# An antibody Fv against an acidic face of acyl carrier protein

The binder covered a stretch of helix and loop on a gammaproteobacterial acyl carrier protein. This surface is crowded with glutamates and aspartates, with a few aliphatic side chains among them.

Target: MNSYEQSYQQTLQQLKEKLIELFELEEAELVADARLYQDLDIDSIDTVDLMVELKKHIGKDLSPKLFKDARTIDDVVKIIVEI

Starting Fv: VH: QVQLVQSGAEVKKPGSSVKVSCKASGGRLGRFVVGWVRQAPGQGLEWVGSVFSKLDITNYARKFQGRVTITADKSSNIAYMELTSLRFEDTAVYYCARAVVRKTDSPDSYIITAVVVWGQGTTVTVSS VL: QSALTQPPSASGSPGQSVTISCTGTYNDDEGFTFVSWYQQHAGKVPKLMIFEFSNRPSGVPDRFSGSKSGNTASLTVSGLQAEDEADYYCSSSGKDSNNLVFGGGTKLTVL

The predicted pose of the binder on its target:
Amino acid sequence: MNSYEQSYQQTLQQLKEKLIELFELEEAELVADARLYQDLDIDSIDTVDLMVELKKHIGKDLSPKLFKDARTIDDVVKIIVEI
Amino acid sequence: QVQLVQSGAEVKKPGSSVKVSCKASGGRLGRFVVGWVRQAPGQGLEWVGSVFSKLDITNYARKFQGRVTITADKSSNIAYMELTSLRFEDTAVYYCARAVVRKTDSPDSYIITAVVVWGQGTTVTVSS
Amino acid sequence: QSALTQPPSASGSPGQSVTISCTGTYNDDEGFTFVSWYQQHAGKVPKLMIFEFSNRPSGVPDRFSGSKSGNTASLTVSGLQAEDEADYYCSSSGKDSNNLVFGGGTKLTVL
């Protein structure tokens, strides 16, 4: 597994853990193509809360502006990895 | 994680009704699909129906249409399934469950992808 | 008939692999979408083993795997162990019905 794929999987796992913790979600909902709003009921306010809490775990600047066009779990993970 | 705790066993006569309760803890019942599944002795799993209070949607499997009412009380965090005109064949363990979904482009439609949490079950025995 | 068809029984010896099938009918009213698999030991509540055809929840051993080919989903149990003896059910959601359908179940025996 290459470096990008390792970063992707680690970030995905961290995101899934925080989503479960913050929003009462089940692991079975957290597939890569799950849509944040339509499937997971995560709105723009929830997204801000999520990024604030993720920032405490991830040593990167997770400004909410970076995620304004993110629609799926996969989108969020890719954005984080590329920071 | 959400936990589901159901009301106790019931013994009922044919022609009567039963109402089973399902209390959620560790999460808000109105935010997820609550399903009902039954299992007669020695038989398989059978879907009864569901309520998704967030979307105000209730669905019943065709077999139970007209005899079942599924409701949710968000203020108490309790879901209910009531089955009327009981028959001997309704003897079963009744489970409440949390189901997960993918929503469609239609605002009143979803696809149930899995049952992720099960209550402990409520045995309903229909006996004369 | 609008059923998911499973074999009523399956068996294998310890260490072998067993595959249980779940075949959707050609009834367009019910569809064949997002199959999940459940394990139920006698007297216990069911447990989710596989969701969306092939995803394994955390805590489920990796010797359980799921796959799909056409209208047939399969659960494979490799390295069979005595504790795998249980009933196994598949489920699928009907198209546009907001309901779930279960297969009839398969009793897996470990010889």

All structures, and every gain, loss or tie described here, were computed rather than measured. H: and L: mark the binder's heavy and light chains, each numbered sequentially, and unprefixed residues belong to the target.

At the start, H:Arg28, H:Lys54, H:Arg98 and H:Arg102 paired with target carboxylates, while H:Val100 and L:Phe51 lay against Ala28 and its neighbours. Each mutant was made from the template, meaning the best design so far.

## L:serine 58 to glutamine

Here swapping L:serine 58 to glutamine kept predicted binding steady. In CDR-L2, the serine had hydrogen-bonded to Glu27 through both backbone and side chain. Glutamine kept only the backbone bond, while H:Lys103 gained one to the Gln38 backbone. The template was unchanged.

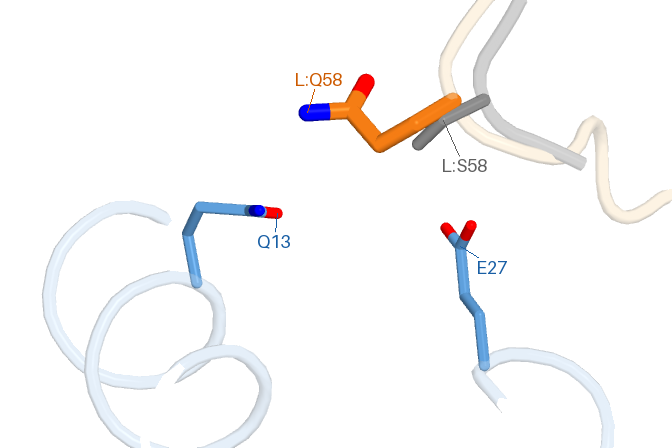
L:serine 58 to glutamine, with the old side chain gray, the new one orange, and target Gln13 and Glu27 blue. Each close-up shows one of several predicted models, with close polar atoms joined by dashes; only those that persist from model to model count as bonds in the text.

## H:lysine 103 to arginine

Swapping H:lysine 103 to arginine seemed to enhance modelled affinity. This CDR-H3 residue kept its backbone hydrogen bonds to Arg35 and Asp39 and now also rested against Gln38, perhaps because guanidinium offers a broader packing surface. This mutant became the template.

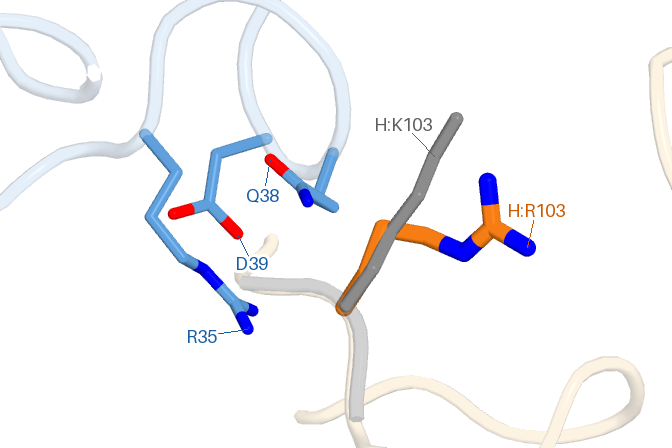
H:lysine 103 to arginine, with Arg35, Gln38 and Asp39.

## H:phenylalanine 32 to tyrosine

When H:phenylalanine 32 to tyrosine was introduced, predicted binding improved. The CDR-H1 phenylalanine had made no lasting contact, whereas tyrosine lay against Glu26 and Glu29, hydrogen-bonding to the former's backbone and the latter's side chain. The added hydroxyl probably anchored the ring on this polar surface.

H:Arg31 also gained a bond to the Leu40 backbone. In exchange, H:Gln1 lost its hydrogen bond to Glu26, and H:Arg98 let go of Glu29 and the Glu24 backbone. The swap was carried forward.

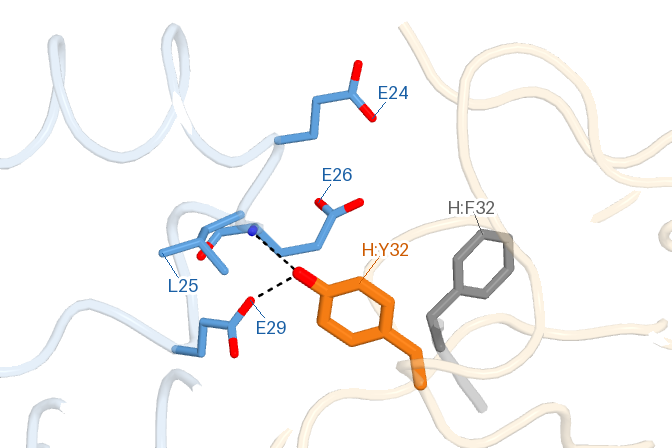
H:phenylalanine 32 to tyrosine, with Glu24, Leu25, Glu26 and Glu29.

## H:valine 100 to aspartate

With H:valine 100 to aspartate in place, the target was predicted to be engaged far worse than by the template. The CDR-H3 valine had nestled against Glu26, Ala28 and Glu29, and the mutant could not be placed reliably. A carboxylate between two glutamates would presumably be repelled. Valine stayed.

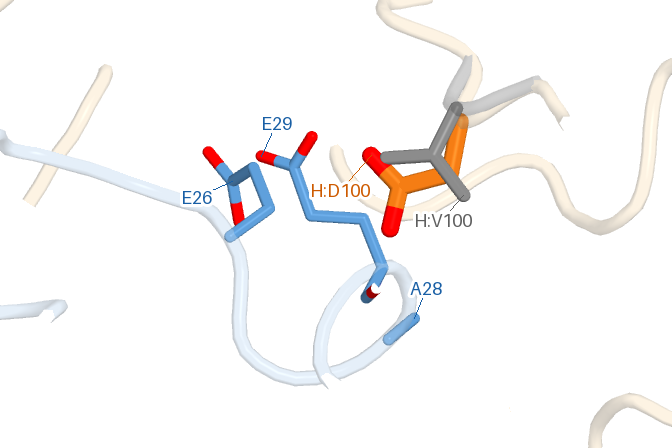
H:valine 100 to aspartate, laid onto the template's pose beside Glu26, Ala28 and Glu29.

## H:arginine 102 to asparagine

Here H:arginine 102 to asparagine sharply lowered computed binding. The arginine had formed a salt bridge from CDR-H3 to Asp33, which a short, neutral amide cannot replace. No convincing complex emerged, and the swap was dropped.

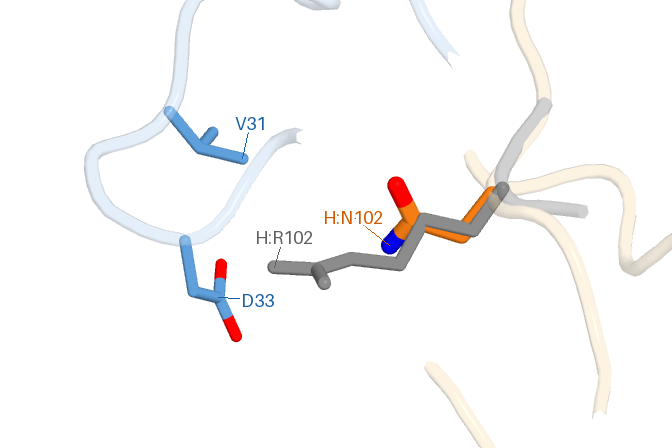
H:arginine 102 to asparagine, overlaid on the template's pose near Val31 and Asp33.

## H:valine 116 to tyrosine

Swapping H:valine 116 to tyrosine seemed to diminish predicted affinity greatly. This valine, late in CDR-H3, had touched Glu26. The mutant's binding mode was uncertain, so crowding by the large ring is only a guess. The template kept valine.

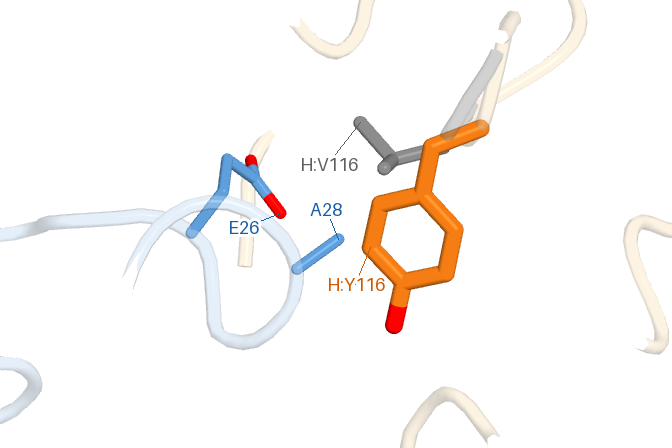
H:valine 116 to tyrosine, laid onto the template's pose beside Glu26 and Ala28.

## H:arginine 31 to isoleucine

When H:arginine 31 to isoleucine was introduced, modelled binding weakened. In the template, this CDR-H1 arginine bridged to Glu29 and Asp41, bonded to the Leu40 backbone and leaned on Leu25. Isoleucine merely touched Glu24. A new backbone bond from H:Arg28 to Glu24 apparently could not repay the lost charge pairs, and arginine was retained.

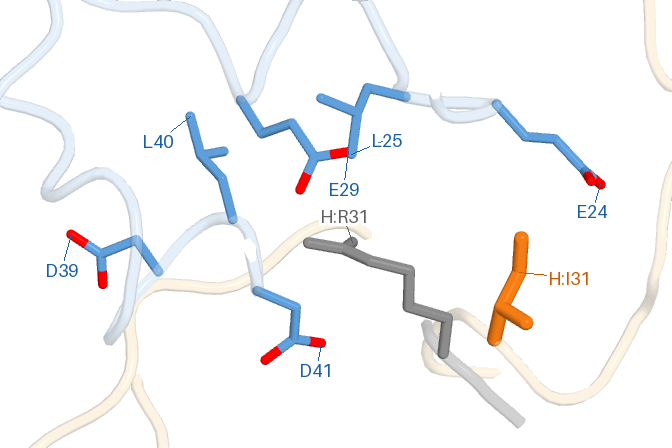
H:arginine 31 to isoleucine, with Glu24, Leu25, Glu29, Leu40 and Asp41.

## H:valine 100 to histidine, H:aspartate 105 to tryptophan, L:proline 57 to lysine

With these three swaps in place, predicted engagement fell far below the template's. H:Asp105 had only grazed Arg35, and L:Pro57 Glu27, whereas H:Val100 had been well packed. Losing the valine was a plausible cause, but the mutant had no dependable pose and the effects could not be separated. None was kept.

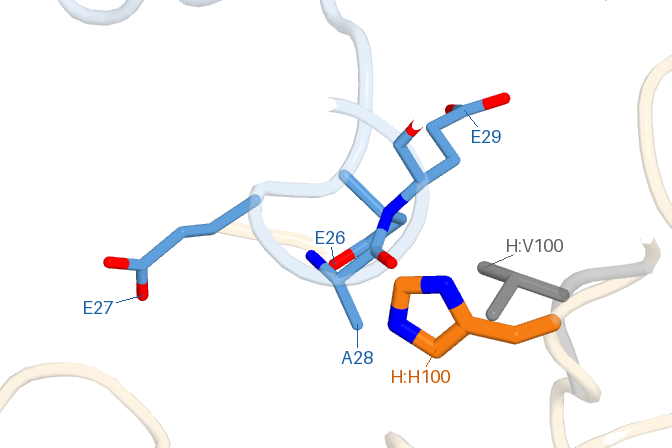
H:valine 100 to histidine, overlaid on the template's pose near Glu26, Glu27, Ala28 and Glu29.

## H:tyrosine 32 to methionine

Here H:tyrosine 32 to methionine lowered predicted binding steeply. Methionine, flexible and without a side-chain donor, held neither Glu26 nor Glu29. H:Arg31 lost its bond to Leu40, although H:Arg98 regained its bridge to Glu29. Tyrosine stayed.

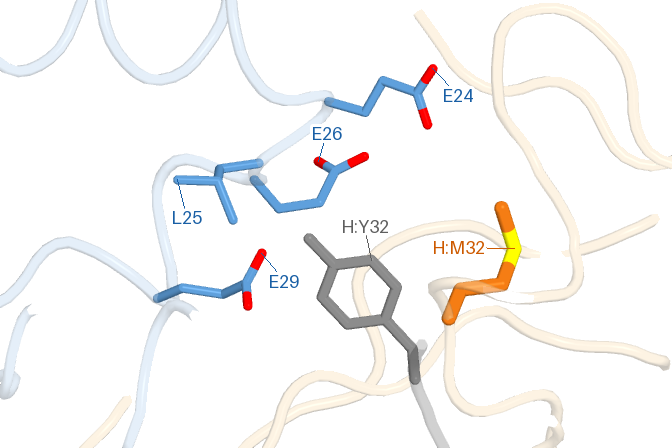
H:tyrosine 32 to methionine, with Glu24, Leu25, Glu26 and Glu29.

## L:asparagine 55 to phenylalanine

Swapping L:asparagine 55 to phenylalanine seemed to leave computed affinity intact. The ring settled against Val31, which the CDR-L2 asparagine had only brushed. The extra hydrophobic contact brought no evident benefit, and the template stood.

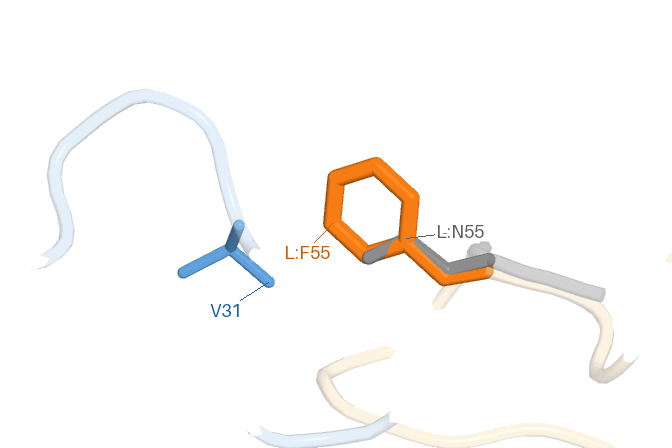
L:asparagine 55 to phenylalanine, with Val31.

## H:valine 116 to aspartate

When H:valine 116 to aspartate was introduced, predicted binding weakened greatly. No reliable pose was found, plausibly because an acid now faced Glu26. Since tyrosine had also fared badly, the position appeared to prefer a small, nonpolar residue. The swap was discarded.

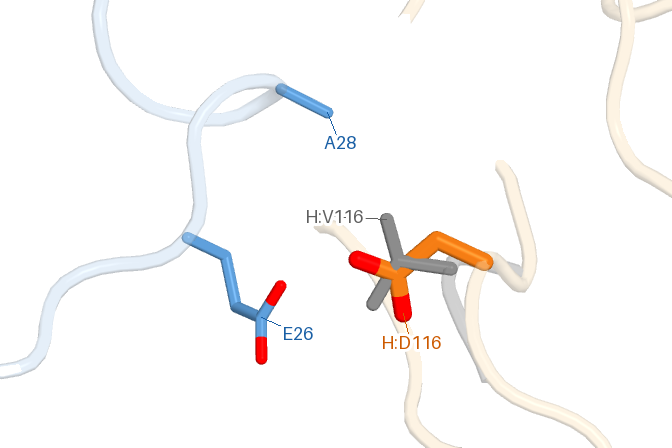
H:valine 116 to aspartate, laid onto the template's pose beside Glu26 and Ala28.

## H:tyrosine 32 to histidine

With H:tyrosine 32 to histidine in place, modelled engagement was about as good as the template's. Histidine kept the packing against Glu26 and the hydrogen bond to Glu29, though not tyrosine's other contacts. A ring bearing a donor may have preserved what mattered most. The template kept tyrosine.

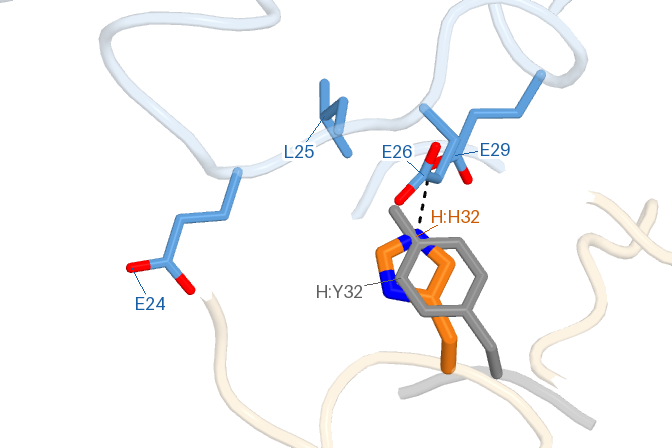
H:tyrosine 32 to histidine, with Glu24, Leu25, Glu26 and Glu29.

## H:serine 106 to aspartate, L:asparagine 55 to histidine, L:proline 57 to leucine

Here the three swaps together raised predicted binding. In CDR-L2, L:His55 lay against Val31 and L:Leu57 against Glu27, where contact had been marginal. In CDR-H3, neither H:Ser106 nor H:Asp106 held the target. Fuller light-chain packing may have helped, but no single swap could be credited. All three entered the template.

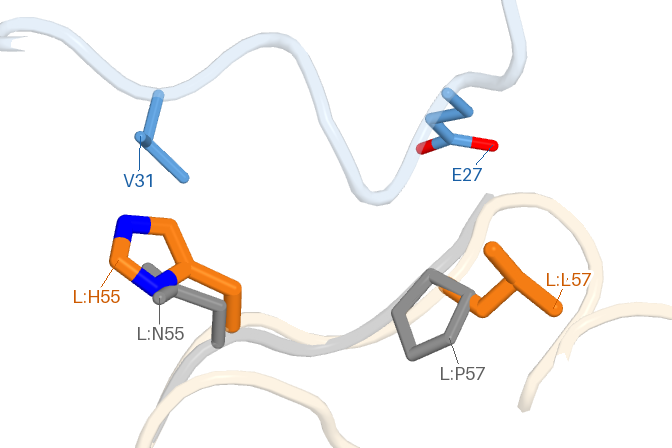
L:proline 57 to leucine and L:asparagine 55 to histidine, with Glu27 and Val31.

## H:tyrosine 32 to tryptophan

Swapping H:tyrosine 32 to tryptophan seemed to diminish modelled affinity. Tryptophan made no persistent contact, and neighbouring H:Arg31 lost Glu29, Leu40 and Asp41, while H:Arg98 recovered Glu29. Indole is also a ring with a donor, so its bulk or geometry was probably the trouble. The swap was dropped.

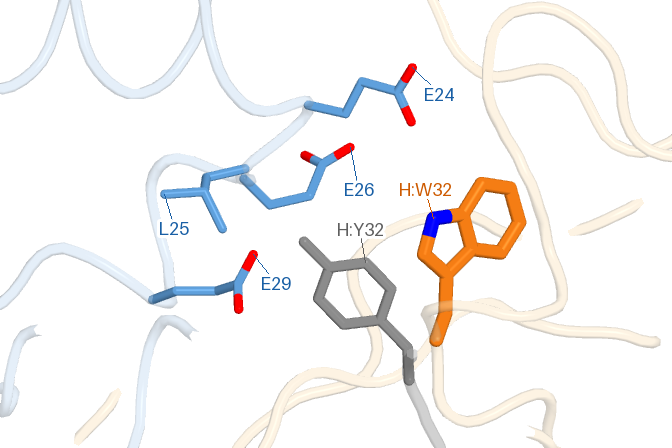
H:tyrosine 32 to tryptophan, with Glu24, Leu25, Glu26 and Glu29.

## H:leucine 29 to isoleucine

When H:leucine 29 to isoleucine was introduced, predicted binding stayed about the same. Neither isomer made sustained contact with the target from this CDR-H1 position, and leucine remained.

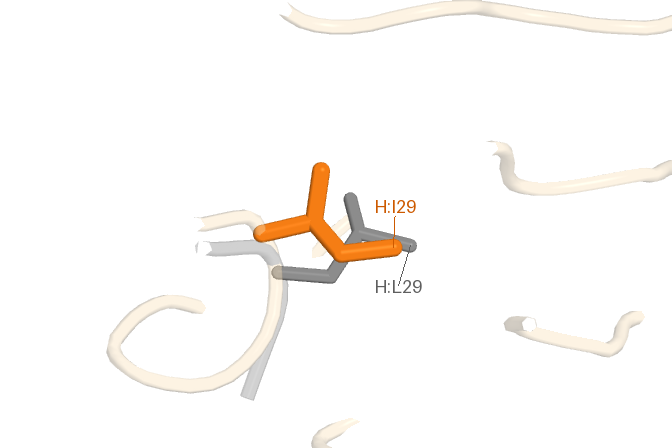
H:leucine 29 to isoleucine, with no target residue near enough to draw.

## H:arginine 103 to proline

With H:arginine 103 to proline in place, computed engagement was worse than the template's. Proline touched Asp39 but gave up the Gln38 contact and both backbone bonds, and L:Glu52 came off Val31. Proline lacks an amide hydrogen and constrains the main chain, which likely explained the lost bonds. Arginine stayed.

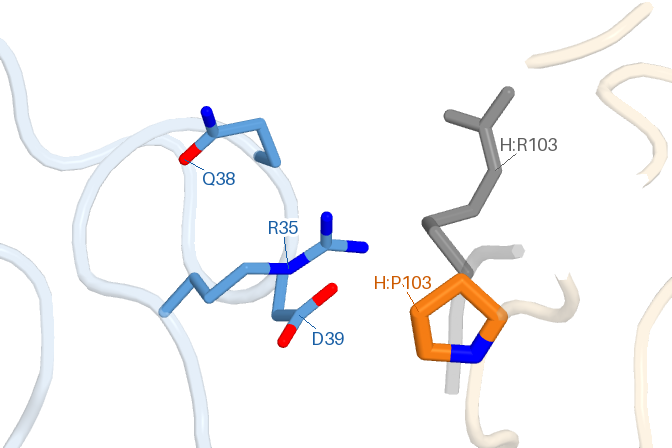
H:arginine 103 to proline, with Arg35, Gln38 and Asp39.

## H:arginine 102 to tyrosine

Here H:arginine 102 to tyrosine greatly lowered predicted binding. Like asparagine, tyrosine left no trustworthy pose. Two very different neutral replacements thus pointed to the salt bridge with Asp33 as the likely need. The swap was not kept.

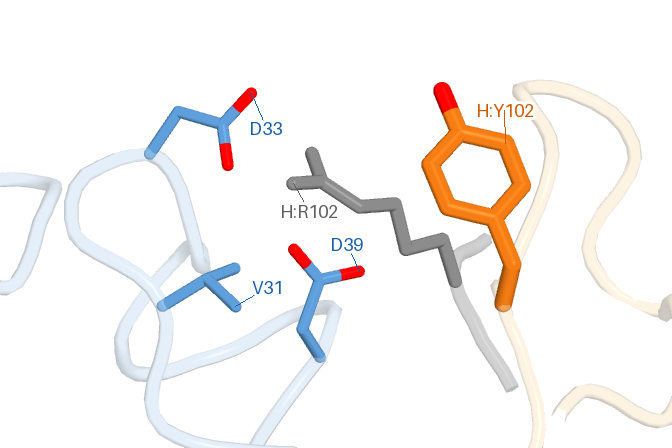
H:arginine 102 to tyrosine, overlaid on the template's pose near Val31, Asp33 and Asp39.

## The final design and what the target wants

The best design carried H:Tyr32, H:Arg103, H:Asp106, L:His55 and L:Leu57. It was predicted to bind far better than the starting Fv, through a confidently modelled interface.

Final Fv: VH: QVQLVQSGAEVKKPGSSVKVSCKASGGRLGRYVVGWVRQAPGQGLEWVGSVFSKLDITNYARKFQGRVTITADKSSNIAYMELTSLRFEDTAVYYCARAVVRRTDDPDSYIITAVVVWGQGTTVTVSS VL: QSALTQPPSASGSPGQSVTISCTGTYNDDEGFTFVSWYQQHAGKVPKLMIFEFSHRLSGVPDRFSGSKSGNTASLTVSGLQAEDEADYYCSSSGKDSNNLVFGGGTKLTVL

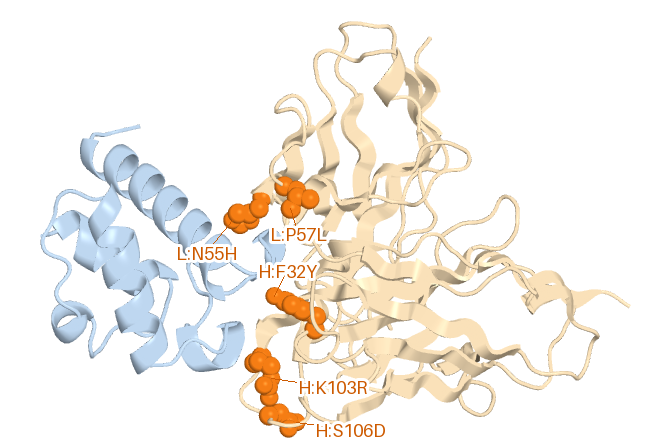
The final complex, target pale blue and binder pale orange, with side chains that differ from the start as orange spheres.

The predictions favored positive charges facing the target's acids: H:Arg102 at Asp33, and H:Arg31 at Glu29 and Asp41. H:Lys54 and H:Arg98 also formed salt bridges but were never varied. Around Glu26, they favored compact, nonpolar H:Val100 and H:Val116, plus a modest hydrogen-bonding ring, H:Tyr32 or histidine. H:Arg103 offered both backbone bonds and a long side chain for packing. The light-chain edge at Glu27 and Val31 appeared more tolerant, and its one gain came in a combined swap.

The changes to avoid, by these predictions, were acids or bulky rings at the two valines, neutral replacements for H:Arg31 or H:Arg102, proline at H:Arg103, and phenylalanine, methionine or tryptophan in place of H:Tyr32.